Client: The target is the AgmX/PglI C-terminal domain-containing protein from Marinobacter: MQPALRGSITPELVIEKNGTVSRCSIAESTLNEPKLEARICNRLRLVNFGAVSGVTQTVIRYPIELLPG

The starting nanobody, numbered sequentially like the target, is: QVQLVESGGGLVQAGGSLRLSCTASGRTDGSLPMAWFRQAPGKEREFLATVAWSGGSTYYMDSVKGRFTISRDKGKNTVYLQMDSLKPEDTAVYYCTALVFDGLFKNYWGQGTQVTVSS

Consultant: Every structure and binding outcome here comes from computation, not experiment.

Client: The nanobody's Asp29, in CDR1, has no steady target contact. Does p.Asp29Ser bring stronger predicted binding than the starting design?

Consultant: Yes, stronger, and this variant becomes the reference. Ser29 makes no steady contact either, so the effect may be indirect, through loop shape or lost charge.

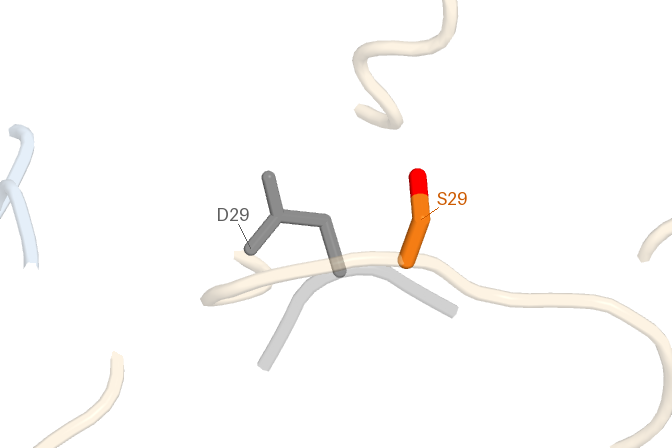
Position 29 in p.Asp29Ser, with no target residue near enough to draw; close-ups show old side chains gray, new ones orange and target residues blue. Throughout, dashed lines are the polar contacts of just the one model drawn; a bond that most other predictions lack is treated as absent in the text.

Client: Tyr59 in CDR2 rests against target Arg61, and Gly103 in CDR3 grazes target Arg43. Is the variant with p.Tyr59Trp and p.Gly103Asp predicted to bind worse?

Consultant: Yes, worse. Trp59 meets target Ile60 and Arg61, but Asp103 finds no steady partner, and the binder's Thr50 loses its hydrogen bond to the target backbone. Either substitution could be responsible.

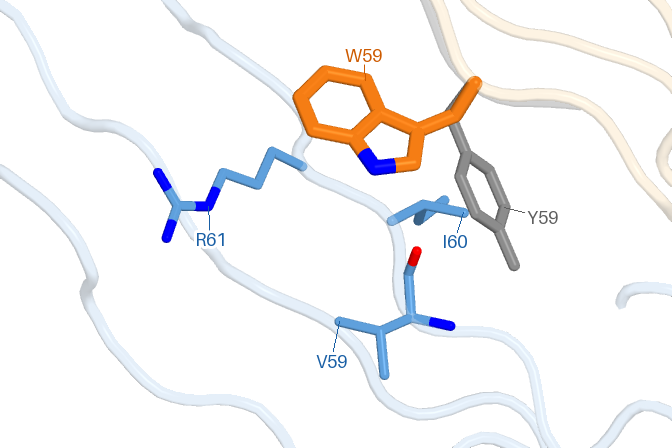
The p.Tyr59Trp site with target Val59, Ile60 and Arg61, the old binder overlaid on the new pose.

Client: Asn107 in CDR3 lies against target Phe49. What predicted consequence does p.Asn107Asp have?

Consultant: Binding becomes much weaker, and the model cannot place the binder reliably. A negative charge is probably costly beside that hydrophobic ring.

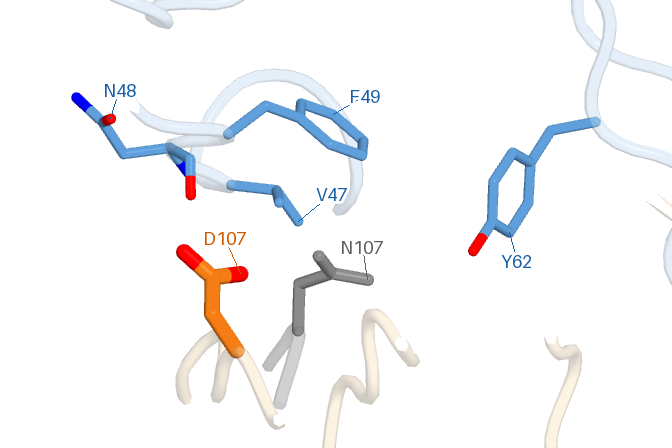
The p.Asn107Asp variant laid onto the earlier pose, with target Val47, Asn48, Phe49 and Tyr62.

Client: Leu99 in CDR3 touches target Tyr62. Is predicted binding better with p.Leu99Thr?

Consultant: No, worse, with no trustworthy pose. Shorter, more polar threonine probably covers the aromatic ring less well.

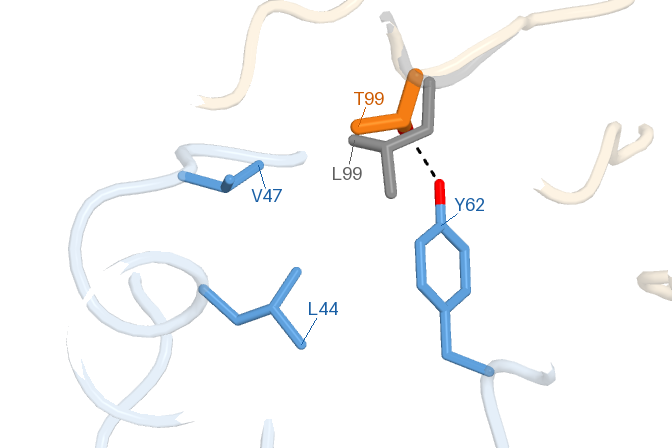
The p.Leu99Thr site with target Leu44, Val47 and Tyr62.

Client: Ser54 in CDR2 hydrogen-bonds to target Glu65 through backbone and side chain, while Phe105 in CDR3 sits against the target helix at Ile40, Arg43 and Leu44. What is predicted for p.Ser54Asp with p.Phe105Ile?

Consultant: Decline. It is large, and the binder's placement becomes uncertain. Aspartate may repel Glu65, and isoleucine may cover less of the helix, but these effects cannot be separated.

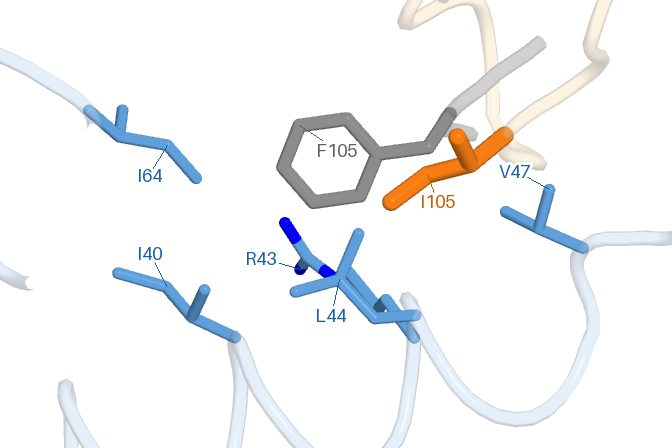
The p.Phe105Ile site with target Ile40, Arg43, Leu44, Val47 and Ile64.

Client: At that same serine, does p.Ser54Gly strengthen predicted binding?

Consultant: No, it weakens. The backbone bond to target Glu65 survives while the side-chain bond disappears, suggesting the hydroxyl matters.

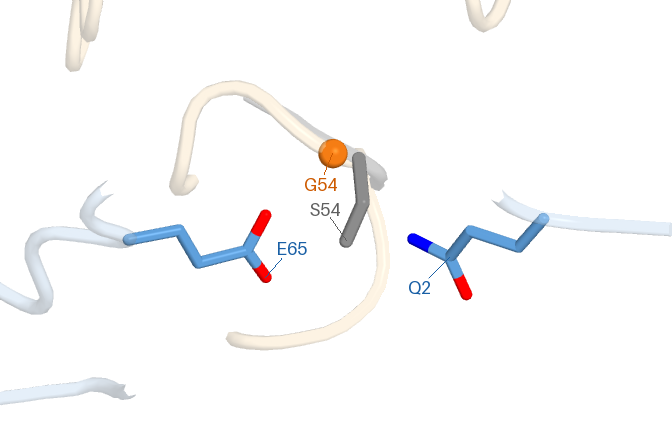
The p.Ser54Gly site with target Gln2 and Glu65.

Client: Ser31 in CDR1 hydrogen-bonds to the backbone of target Glu65. Is p.Ser31Ile expected to bind worse?

Consultant: Yes, worse, and no dependable pose emerges. Isoleucine has no hydroxyl to make that bond, which is the likely cost.

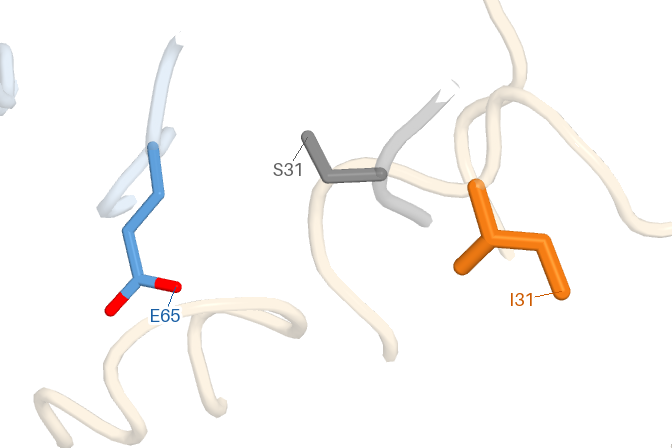
The p.Ser31Ile variant laid onto the earlier pose, with target Glu65.

Client: Thr50 in CDR2 hydrogen-bonds to the backbone of target Arg61 and touches Tyr62. What does p.Thr50Ile do to predicted binding?

Consultant: It becomes far weaker, with no settled arrangement of the pair. Isoleucine keeps the branching but adds bulk and drops the hydroxyl, probably leaving the target's backbone without its partner.

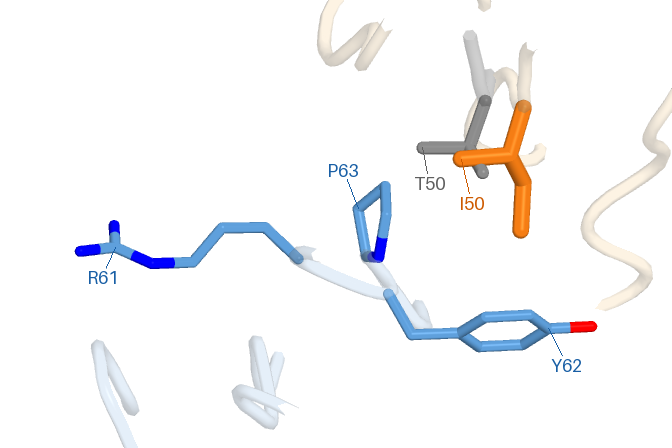
The p.Thr50Ile site with target Arg61, Tyr62 and Pro63.

Client: Back at Asn107, beside target Phe49, is predicted binding better with p.Asn107Leu?

Consultant: Yes, better, making this the reference, with Ser29 retained. Leu107 reaches both Val47 and Phe49 of the target, and the binder's framework Phe37 joins it against Phe49. A nonpolar side chain appears to suit this greasy patch.

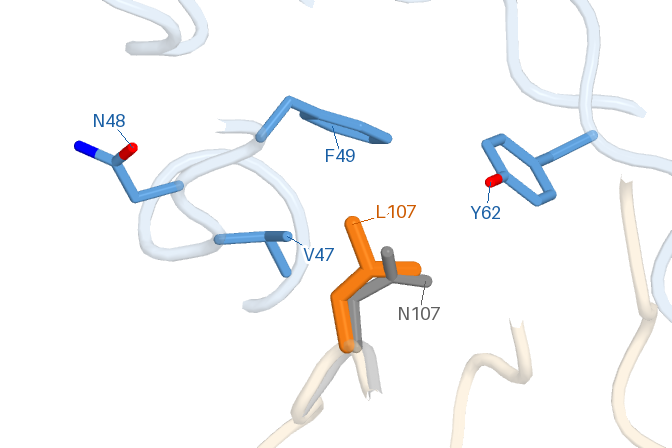
The p.Asn107Leu site with target Val47, Asn48, Phe49 and Tyr62.

Client: Neighboring Lys106 has no steady target contact. What is the predicted effect of p.Lys106Arg?

Consultant: None. The variant is about level with the reference, which stays. Arginine keeps the charge and likewise finds no lasting partner.

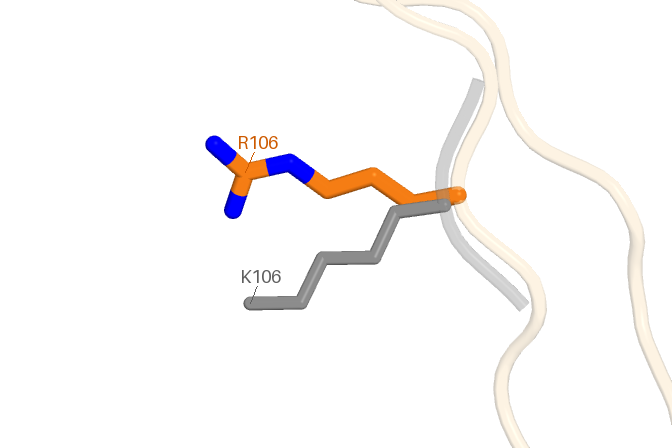
The p.Lys106Arg site, with no target residue near enough to draw.

Client: Tyr59 now lies across target Ile60 and Arg61. Does p.Tyr59Leu give stronger modelled binding?

Consultant: No, much weaker. Leu59 keeps only Arg61. Elsewhere, the binder's Ser31 loses its hydrogen bond, and its Glu44 leaves target Ala51 and Val52. Tyrosine's flat ring may help seat the whole binder along this strand.

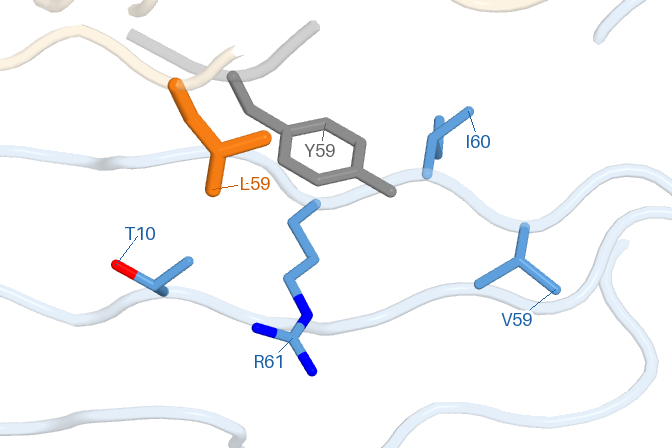
The p.Tyr59Leu site with target Thr10, Val59, Ile60 and Arg61.

Client: In this reference, Ser31 bonds to the backbone of target Glu65 and touches Leu67, while Asp102 in CDR3 has no steady contact. Is p.Ser31Ile with p.Asp102Arg predicted to bind worse?

Consultant: Yes, worse. Neither new residue engages the target steadily, and the binder's Ser54 loses its backbone bond to Glu65. This fits the earlier setback with Ile31 alone, but leaves the effect of Arg102 unknown.

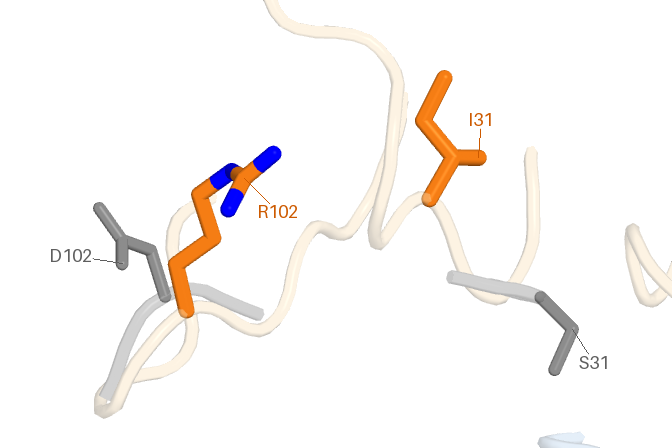
The p.Ser31Ile and p.Asp102Arg sites, the old binder overlaid on the new pose, with no target residue near enough to draw.

Client: Thr50 still holds target Arg61 and Tyr62, and Ala52 in CDR2 touches target Pro63 and Glu65. What is the predicted consequence of p.Thr50Val with p.Ala52Phe?

Consultant: Binding becomes much weaker, and the pose cannot be trusted. Valine matches threonine's size but lacks its hydroxyl, and phenylalanine may crowd the target strand. Either or both could explain it.

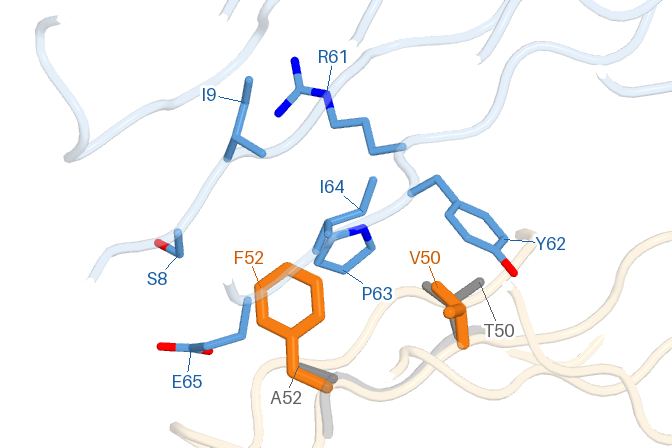
The p.Thr50Val and p.Ala52Phe sites with target residues including Ser8, Arg61, Tyr62, Pro63 and Glu65.

Client: Returning to Tyr59, over target Ile60 and Arg61, is predicted binding better with p.Tyr59Trp alone?

Consultant: No, worse. Trp59 keeps both contacts, but the binder's Ser54 loses its side-chain bond to target Glu65, and its Trp53 leaves target Leu67. The larger ring may shift CDR2.

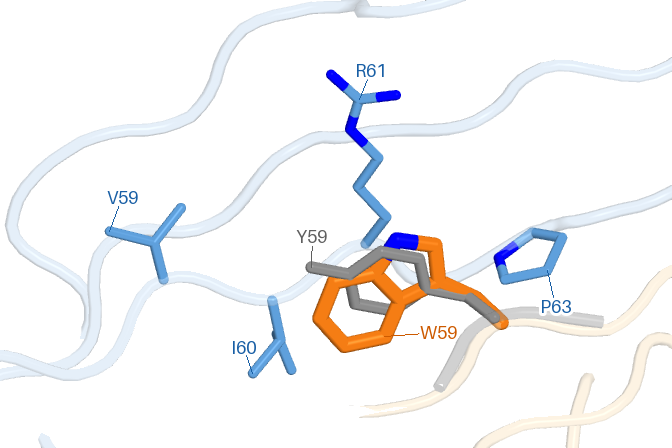
The p.Tyr59Trp site with target Val59, Ile60, Arg61 and Pro63.

Client: Ser29 still has no steady target contact. What is predicted for the reversion p.Ser29Asp?

Consultant: Decline, and a steep one. Asp29 also finds no steady partner, though the binder's Trp53 and Ser57 lose target Leu67 and Pro63, respectively. Serine is again preferred, for reasons its own contacts don't reveal.

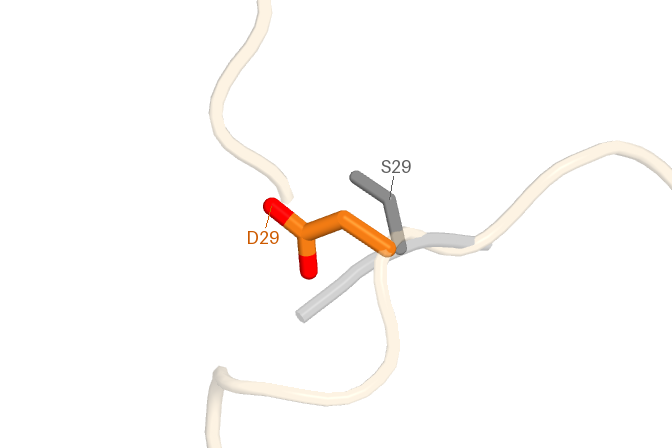
The p.Ser29Asp site, with no target residue near enough to draw.

Client: Leu32 in CDR1 just brushes target Ile64, and Ser57 in CDR2 touches target Pro63. Does p.Leu32Phe with p.Ser57Arg bring stronger predicted binding?

Consultant: Yes, much stronger, and both enter the reference. Phe32 has no steady contact, while Arg57 keeps Pro63 and hydrogen-bonds to target Ser8. The binder's Tyr59 trades target Ile60 for Thr10. Arginine's reach to another strand is a plausible reason, but neither substitution is tested alone.

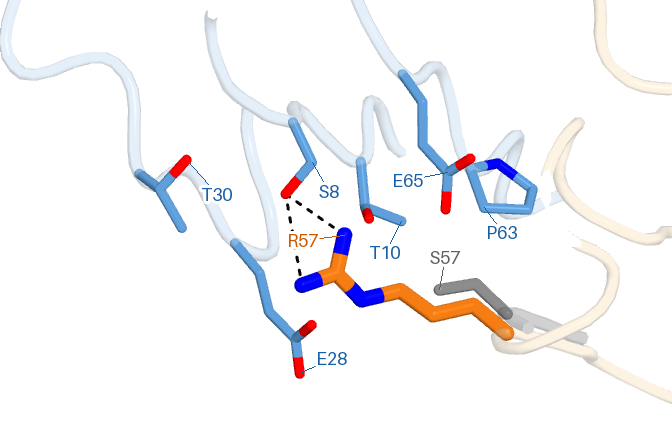
The p.Ser57Arg site with target Ser8, Thr10, Glu28, Thr30, Pro63 and Glu65.

Client: Leu107 covers target Val47 and Phe49. Is p.Leu107Phe expected to bind worse?

Consultant: Yes, worse. Phe107 keeps Phe49 but loses Val47, and the binder's Phe37 and Trp109 both lose Phe49. The rigid ring probably disrupts a cluster that leucine fits.

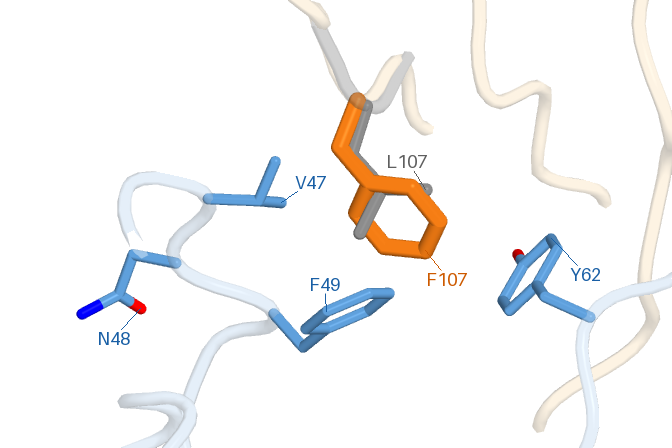
The p.Leu107Phe site with target Val47, Asn48, Phe49 and Tyr62.

Client: Leu99 touches target Val47 and Tyr62, and Phe105 touches target Ile40, Arg43, Leu44 and Ile64. Is predicted binding better with p.Leu99Val and p.Phe105Trp?

Consultant: No, far worse. Val99 keeps Tyr62 and adds a backbone hydrogen bond to it, but loses Val47. Trp105 keeps the same partners. Valine may be too short or tryptophan too bulky, and the pair cannot tell us which.

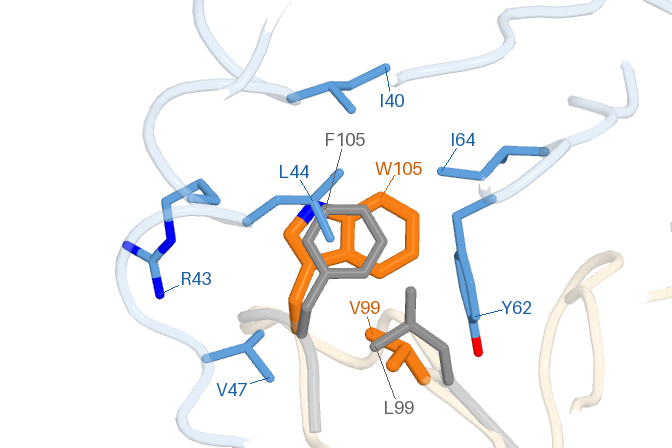
The p.Leu99Val and p.Phe105Trp sites with target Ile40, Arg43, Leu44, Val47, Tyr62 and Ile64.

Client: Which design is best overall?

Consultant: The one carrying p.Asp29Ser, p.Leu32Phe, p.Ser57Arg and p.Asn107Leu. It is predicted to bind far better than the start, with a confidently modelled interface: QVQLVESGGGLVQAGGSLRLSCTASGRTSGSFPMAWFRQAPGKEREFLATVAWSGGRTYYMDSVKGRFTISRDKGKNTVYLQMDSLKPEDTAVYYCTALVFDGLFKLYWGQGTQVTVSS

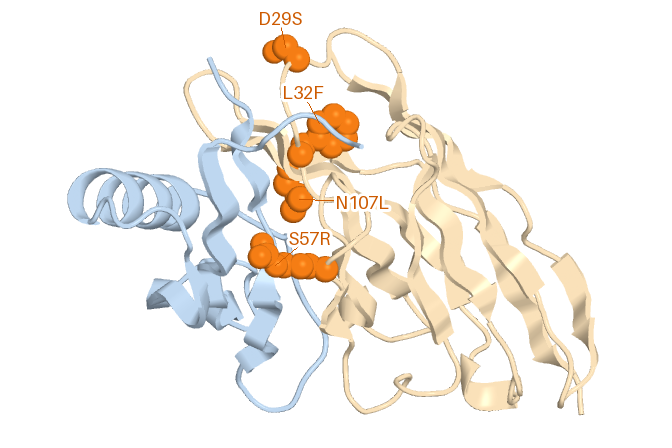
The final complex, with the target pale blue, the binder pale orange and side chains differing from the start as orange spheres.

Client: What does this target want from a binder?

Consultant: The predictions favor nonpolar side chains of the right size on its hydrophobic face: binder Leu99 against target Val47 and Tyr62, Leu107 against Val47 and Phe49, and Phe105 against the helix and Ile64, although position 105 is only varied in pairs. The binder's framework Phe37, Phe47 and Trp109 extend that cover over target Phe49 and Ile60.

Along the target stretch from Arg61 to Glu65, they favor small hydroxyl-bearing residues that make hydrogen bonds: binder Ser31, Thr50 and Ser54. They also favor binder Tyr59, which in the final model bonds to target Glu28, along with Ser29 and the pairing of Phe32 with Arg57.

They disfavor removing those hydroxyls, placing aspartate at binder position 29 or 107, shortening Leu99, enlarging Leu107 to phenylalanine, or swapping Tyr59 for leucine or tryptophan.